Interviewer: What stands out at this site on ISG20L2?

Designer: A loop phenylalanine, surrounded by aromatic residues from both chains of the starting antibody Fv. Every structure and binding verdict here is computed, not measured.

Interviewer: Numbering runs sequentially along each chain. The target is: PRKMVAIDCEMVGTGPKGHVSSLARCSIVNYNGDVLYDEYILPPCHIVDYRTRWSGIRKQHMVNATPFKIARGQILKILTGKIVVGHAIHNDFKALQYFHPKSLTRDTSHIPPLNRKADCPENATMSLKHLTKKLLNRDIQVGKSGHSSVEDAQATMELYKLVEVEWEEHLARNPP

The starting design is: VH: QVQLVQSGAEVKKPGASVKVSCKASGYTFTSYYMHWVRQAPGQGLEWVGWINPYTGDTFYAQKFRGRVTMTRDTSISTAYMELSRLRSDDTAVYYCARSGTYYYDSGPRFDPWGRGTLVTVSS VL: QAVLTQPPSVSGAPGQRVTISCTGSSSDIGLGYDVHWYQQLPGTAPKLLIYENSNRPSGVPDRFSGSKSGTSASLAITGLQAEDEADYYCQSYDSSLEGWVFGGGTQLTVL

The predicted pose of the binder on its target:
């Protein structure tokens, strides 16, 4: 069986008016929630908006951050050939400029059985915070200091495990 | 109608540079990658690289690094590919082609393609 | 050199069925990346024929079909017609090269 990891990324604002989302932190955990990777990442372009309230990224984190090209290479080595779990994972792959096979991707924001367990409409896009509170009875992303990508990746893996058997069987019958 | 319109044929001498343009219409230019693919006479398709028109980021196939530069002008929805230090084996039709930028956009298929720009390098 | 391997040529009579194979590696098709197929008529640009292994864009007849298994993909053409005479290319993404890769192309001749 393929190994499974969960990923979460934090973005900062670059480009005109800070509207482009650029990767500034990435955390990857294994099936048991052990941290495989956790680095601050320096975008290749000027940071206009640290988005600290959400990202947790501050100027001091960028002083010794790993340059994007190097970090991307390290991350891709971890992800290649594995089932990758994330929440709204499209945004993470876009920030990485990375194409992961659809058949190896799991997005907790698009799993109808997970929404049903949380008493949410099947096709609604629910936040990681909401699903984690409802299904794991945990508060994540607490306070004003921004999100922890390690905490978020760990929560994402735990959420997927709640529906793993059902969803893996569904995908085997309905290949993407 | 989605269209990619390319600049006309070019004849160049070895050592020169060429800059080919690709004007997009019928879609949001900055929402898709633009690729360049070349085809030497009687040969197959060879991927040259991509540009993300929104960010300006580029990625080039290893064979072309150091000789190719891809740029764009978002105000006129036009992508450019410049190839320098031309050699006779750079003679080819150069195509632009559009693709999605991420996995969920049904991935990296190329649709549409421009009609191609013939670049001939001869002394 | 083409990363994906295709036969250089195939032929068939009108009305017959032909298949064109596309063989990759563990870093492209074998890793799970989709295969796309392009038709290139003489003197024209390639045109998308099959995407995501088996889907037909609007305007492509249902006699064109695709499949993928393991490290290989296949394009099948049934009810072969004279206008099908063209070059056919498969395409995928390769993680080790971090780029798009094409097959070497297959010249289809209708006899």
């Amino acid at each position: 069986p393929r190994k499974m990891v969960a990923i979460d990324c934090e973005m900062v604002g670059t480009g005109p008016k800070g509207h482009v989302s650029s990767l500034a932190r990435c955390s990857i955990v294994n099936y048991n929630g052990d941290v495989l990777y956790d680095e601050y990442i320096l975008p290749p372009c000027h940071i206009v908006d640290y988005r600290t309230r959400w990202s947790g990224i501050r100027k001091q984190h960028m002083v010794n951050a790993t340059p994007f090209k190097i970090a991307r290479g390290q991350i891709l080595k971890i992800l290649t050939g594995k089932i990758v779990v994330g929440h709204a994972i499209h945004n993470d792959f876009k920030a990485l400029q990375y194409f992961h096979p659809k058949s190896l991707t799991r997005d907790t924001s698009h799993i109808p059985p997970l929404n049903r367990k949380a008493d949410c409409p099947e096709n609604a896009t629910m936040s990681l915070k909401h699903l984690t509170k409802k299904l794991l009875n945990r508060d994540i992303q607490v306070g004003k200091s921004g999100h922890s990508s390690v905490e978020d990746a760990q929560a994402t893996m735990e959420l997927y495990k709640l529906v793993e058997v059902e969803w893996e069987e569904h995908l085997a019958r309905n290949p993407p | 109608q989605v269209q990619l319109v390319q600049s006309g044929a070019e004849v160049k001498k070895p050592g020169a540079s060429v800059k080919v343009s690709c004007k997009a219409s019928g879609y949001t230019f900055t929402s898709y990658y633009m690729h360049w693919v070349r085809q030497a006479p009687g040969q197959g398709l060879e991927w040259v690289g991509w540009i993300n028109p929104y960010t300006g980021d580029t990625f080039y196939a290893q064979k072309f690094r150091g000789r190719v530069t891809m740029t764009r002008d978002t105000s006129i929805s036009t992508a450019y590919m410049e190839l320098s230090r031309l050699r006779s084996d750079d003679t080819a039709v150069y195509y632009c082609a559009r693709s999605g930028t991420y996995y969920y956009d049904s991935g990296p298929r190329f649709d549409p393609w421009g009609r191609g720009t013939l670049v001939t390098v001869s002394s | 050199q083409a990363v994906l391997t295709q036969p250089p040529s195939v032929s068939g009579a009108p009305g017959q069925r032909v298949t064109i194979s596309c063989t990759g590696s563990s870093s492209d098709i074998g890793l799970g990346y989709d295969v796309h197929w392009y038709q290139q008529l003489p003197g024209t640009a390639p045109k998308l024929l099959i995407y995501e292994n088996s889907n037909r864009p609007s305007g492509v007849p249902d006699r064109f079909s695709g499949s993928k298994s393991g490290t290989s993909a296949s394009l099948a053409i049934t009810g072969l017609q004279a206008e099908d005479e063209a070059d056919y290319y498969c395409q995928s993404y390769d993680s080790s090269l971090e780029g798009w890769v094409f097959g070497g192309g297959t010249q289809l001749t209708v006899l």

Heavy-chain T55 rests against target V20, and light-chain E52 forms a salt bridge with target K102. Are T55E and E52D together a predicted improvement?

Designer: No, a step backward. No reliable pose emerges, so contacts cannot explain why.

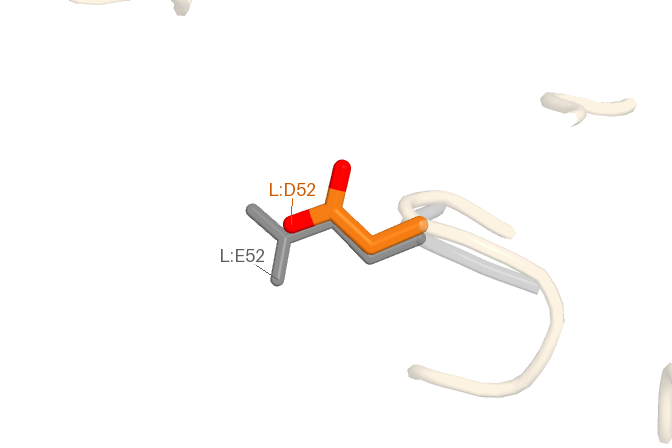
Light-chain E52D, with old side chain gray and new orange; target residues, blue in close-ups, are too distant to draw. Each close-up shows one of several predicted models, with close polar atoms joined by dashes; the text goes by what most predictions agree on, which may be fewer bonds.

Interviewer: Light-chain D34 also pairs with target K102. With light-chain D34N and E52D, should we expect improvement?

Designer: No, expect a decline, so the starting design stays. Altering both partners of that lysine may be costly, but the pose is uncertain.

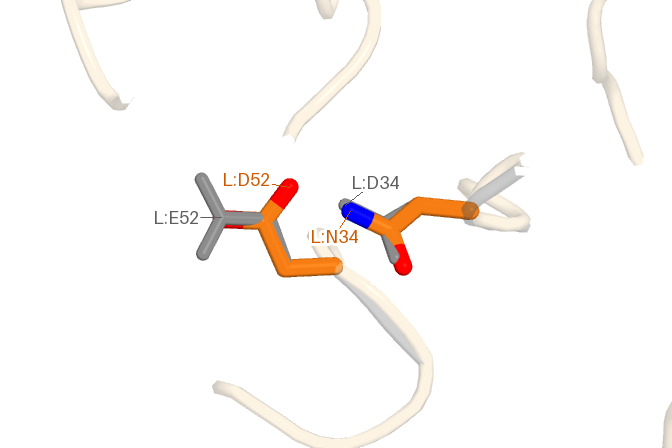
Light-chain D34N and E52D, with no target residue near enough to show.

Interviewer: Heavy-chain S31 has no steady contact, while heavy-chain D57 hydrogen-bonds to target Q97. I claim S31D with D57F binds better. Agree?

Designer: Agree, it is predicted to bind far better and becomes the best design so far. D31 makes no lasting contact, but the new ring lies against target F68, K69, R72 and Q97. An aromatic neighbor and long side-chain stems probably suit a hydrophobic residue, though neither mutation is tested alone.

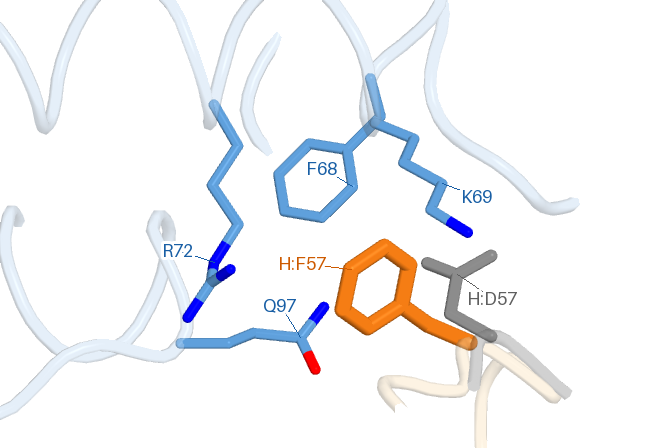
Heavy-chain D57F with target F68, K69, R72 and Q97.

Interviewer: Heavy-chain T55 now grazes target P44, C45 and Q97. Does T55H gain or lose affinity?

Designer: Neither; predicted affinity is conserved, and threonine stays. Histidine packs against P44 and C45 and hydrogen-bonds to Q97, without evident benefit.

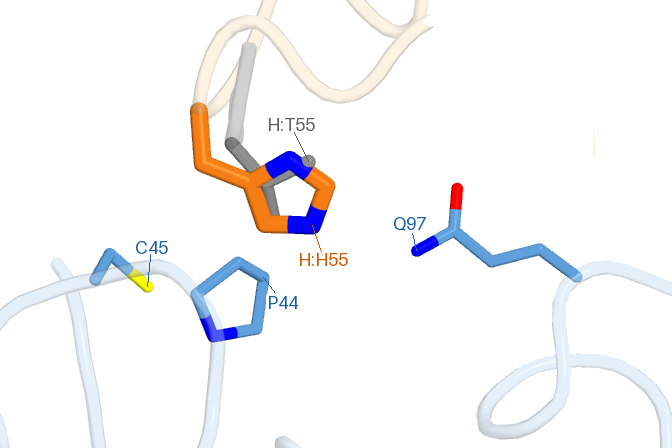
Heavy-chain T55H with target P44, C45 and Q97.

Interviewer: Take heavy-chain D31A, at a noncontacting position, heavy-chain F57D, at the target's F68 patch, and light-chain E52D, opposite target K102. Is binding strength sacrificed?

Designer: Yes, predicted strength falls sharply, so none is kept. D52 retains the salt bridge, but D57 touches only target Q97. Losing the hydrophobic packing is the likeliest cause.

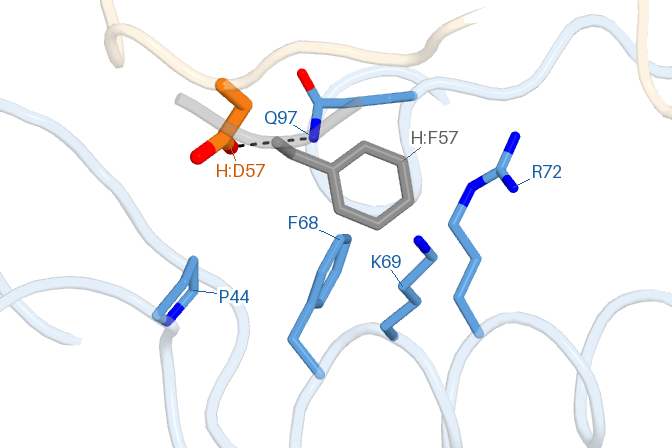
Heavy-chain F57D with target P44, F68, K69, R72 and Q97.

Interviewer: Heavy-chain Y33F changes a residue touching target Q97, light-chain D34E a partner of target K102, and light-chain D28N and N55E positions without steady contacts. Does this improve on the best design so far?

Designer: Yes, a slight predicted improvement, and all four carry forward. F33 touches target F99 as well as Q97, while E34 trades the salt bridge for a hydrogen bond to K102's backbone. Extra aromatic packing may help, but the credit cannot be divided.

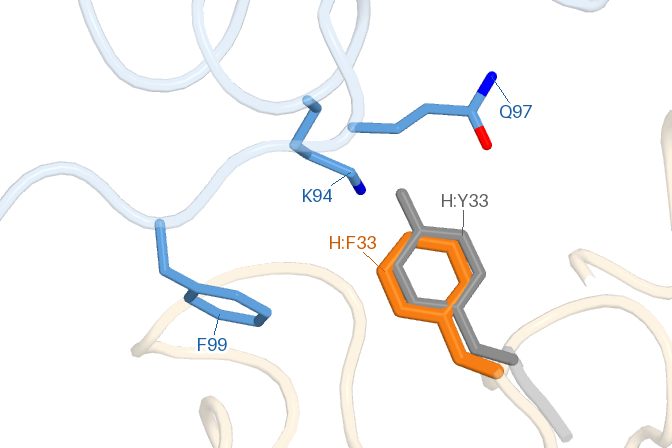
Heavy-chain Y33F with target K94, Q97 and F99.

Interviewer: Heavy-chain F57 covers the target's F68 patch, heavy-chain T58's backbone hydrogen-bonds to target K69, and light-chain N28 lacks a steady partner. Should F57L, T58E and N28D help?

Designer: No, expect no meaningful change; none is kept. Leucine meets target P44 and F68, apparently an adequate substitute for the ring, and glutamate adds a salt bridge to K69.

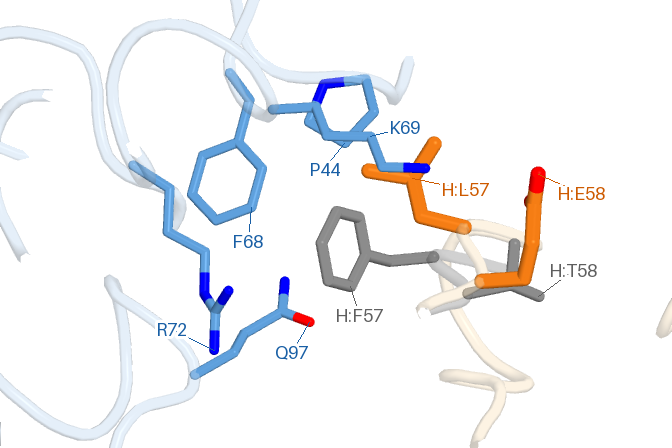
Heavy-chain F57L and T58E with target P44, F68, K69 and R72.

Interviewer: Suppose heavy-chain F57L, at that same patch, comes with heavy-chain D31S, off the interface. The claim is better binding.

Designer: Disagree; it is modelled as about equal and is set aside. Leucine again touches target P44 and F68, and serine finds no stable partner.

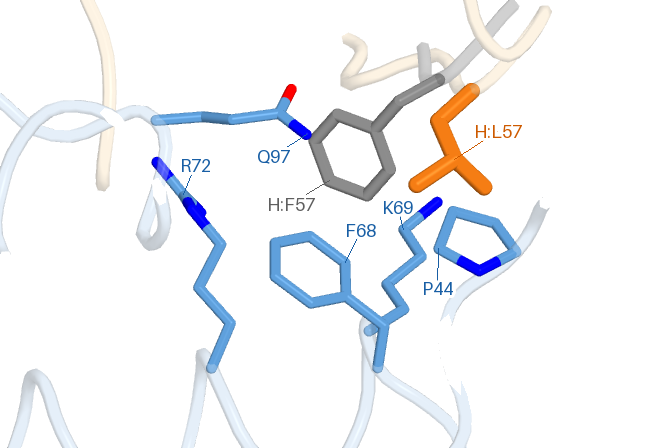
Heavy-chain F57L with target P44, F68, K69 and R72.

Interviewer: Now combine heavy-chain D31S and F57L with heavy-chain T58E, beside target K69. Is affinity gained or lost?

Designer: Neither; computed affinity holds, and the best design so far stands. Leucine contacts target F68 and K69, while glutamate keeps only the backbone bond, suggesting its salt bridge is unreliable.

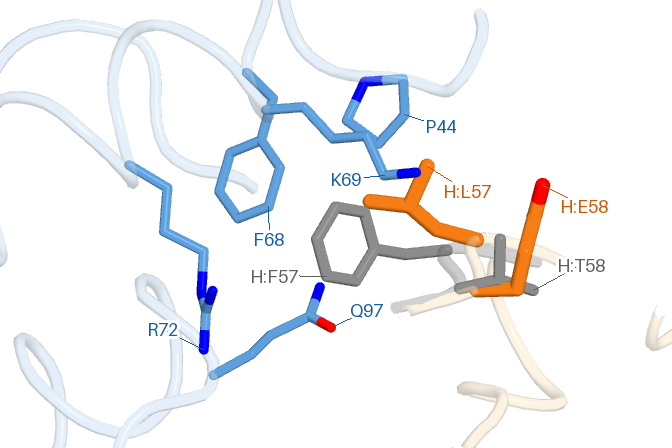
Heavy-chain F57L and T58E with target P44, F68, K69 and R72.

Interviewer: Heavy-chain S106 has no consistent contact. Does S106Q, with heavy-chain T58E beside target K69, sacrifice strength?

Designer: No, predicted strength is preserved, though neither is adopted. Glutamine has no steady partner, and the salt bridge to K69 returns. Such a bridge may barely repay the cost of shedding water.

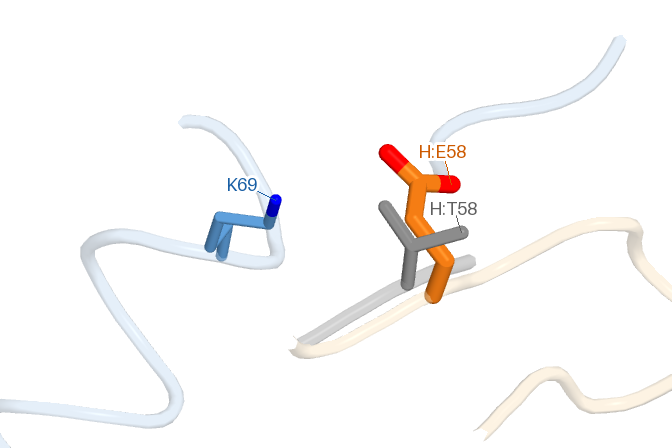
Heavy-chain T58E with target K69.

Interviewer: What about heavy-chain S106Q with heavy-chain F57L, replacing the ring at the target's F68 patch? Is that step an improvement?

Designer: Yes, a slight one in the prediction, and both carry forward. Leucine sits against target P44 and F68, and heavy-chain Y54 gains hydrogen bonds to target T14 and the G15 backbone. Those bonds also appear in neutral steps, and Q106 has no steady contact, so the gain lacks a clear explanation.

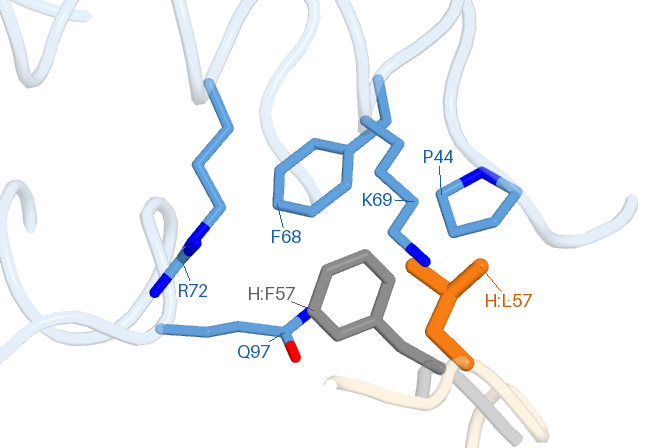
Heavy-chain F57L with target P44, F68, K69 and R72.

Interviewer: Heavy-chain P108 touches target F99. Light-chain Y33 hydrogen-bonds to target Y98 and leans on P101, and light-chain E52 pairs with target K102. Should we expect P108M, Y33M and E52W to help?

Designer: No, expect a large decline; all are discarded. There is no dependable pose. Added bulk and lost polar bonds could disrupt the fit around this target loop, but no single mutation can be blamed.

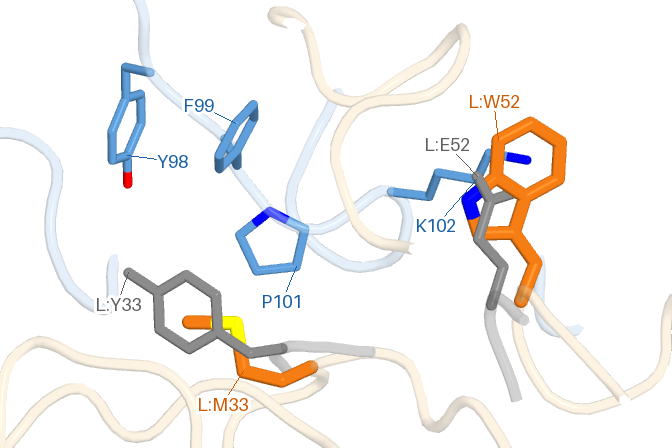
Light-chain Y33M and E52W with target Y98, F99, P101 and K102.

Interviewer: Among heavy-chain residues, W50 touches target Q97, F59 target K69 and R72, and Y104 target H90. I claim W50H, F59W and Y104L improve binding.

Designer: Disagree; predicted binding is about equal, so they are dropped. H50 loses its contact, while W59 and L104 keep theirs. These positions seem tolerant, unless opposing effects cancel.

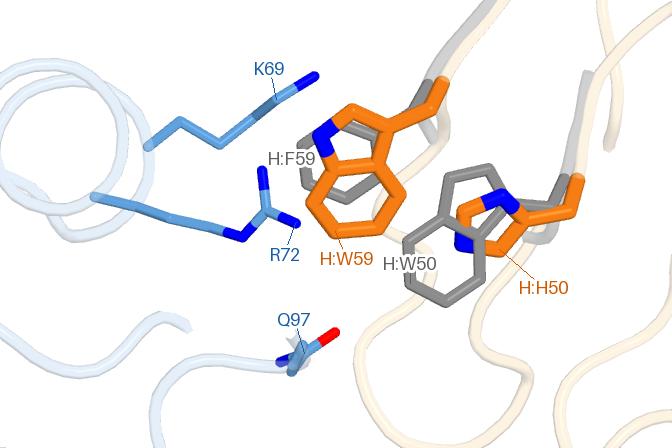
Heavy-chain F59W and W50H with target K69, R72 and Q97.

Interviewer: Heavy-chain D31S and light-chain N28D alter noncontacting residues, and heavy-chain T58E the backbone partner of target K69. Does affinity rise or fall?

Designer: Neither; expected affinity is unchanged, and none is retained. Only the backbone bond persists, which needs no particular side chain.

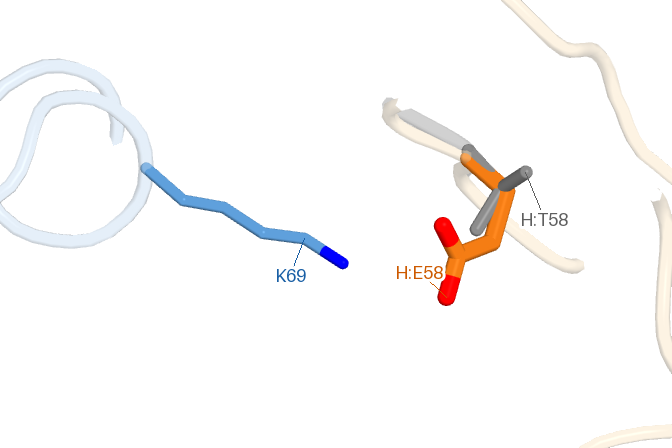
Heavy-chain T58E with target K69.

Interviewer: Which design comes out best overall?

Designer: The one carrying heavy-chain S31D, Y33F, D57L and S106Q with light-chain D28N, D34E and N55E. It has a confidently modelled interface and is predicted to bind far better than the start: VH: QVQLVQSGAEVKKPGASVKVSCKASGYTFTDYFMHWVRQAPGQGLEWVGWINPYTGLTFYAQKFRGRVTMTRDTSISTAYMELSRLRSDDTAVYYCARSGTYYYDQGPRFDPWGRGTLVTVSS VL: QAVLTQPPSVSGAPGQRVTISCTGSSSNIGLGYEVHWYQQLPGTAPKLLIYENSERPSGVPDRFSGSKSGTSASLAITGLQAEDEADYYCQSYDSSLEGWVFGGGTQLTVL

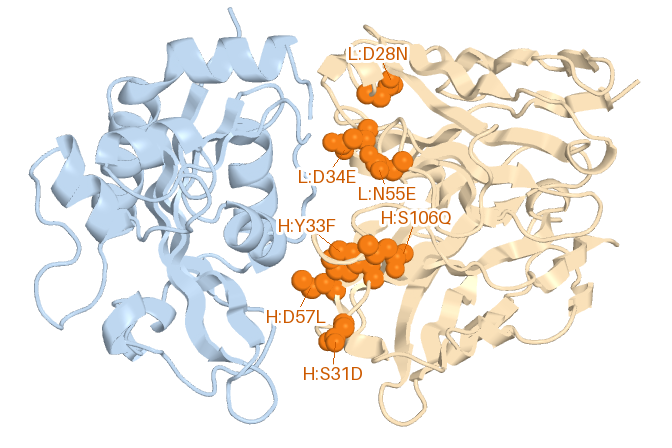
The final complex, target pale blue and binder pale orange, with side chains that differ from the start as orange spheres.

Interviewer: So what does this target want from a binder?

Designer: The predictions most clearly favor phenylalanine or leucine at heavy-chain 57, against target F68. The favored design also surrounds the target's Q97 to K102 loop with rings: heavy-chain F33, Y103 and P108, and light-chain Y33. Light-chain E34 and E52 offer acidic groups to K102, while heavy-chain N52 hydrogen-bonds to Q97 and heavy-chain Y54 to target T14 and G15.

The predictions argue against aspartate at heavy-chain 57 and against remodelling several of that loop's partners with bulky replacements. Light-chain E52 is safest left alone, since every combination changing it fares worse, although it is never changed by itself. Extra polar contacts from heavy-chain 55 or 58 bring no evident reward.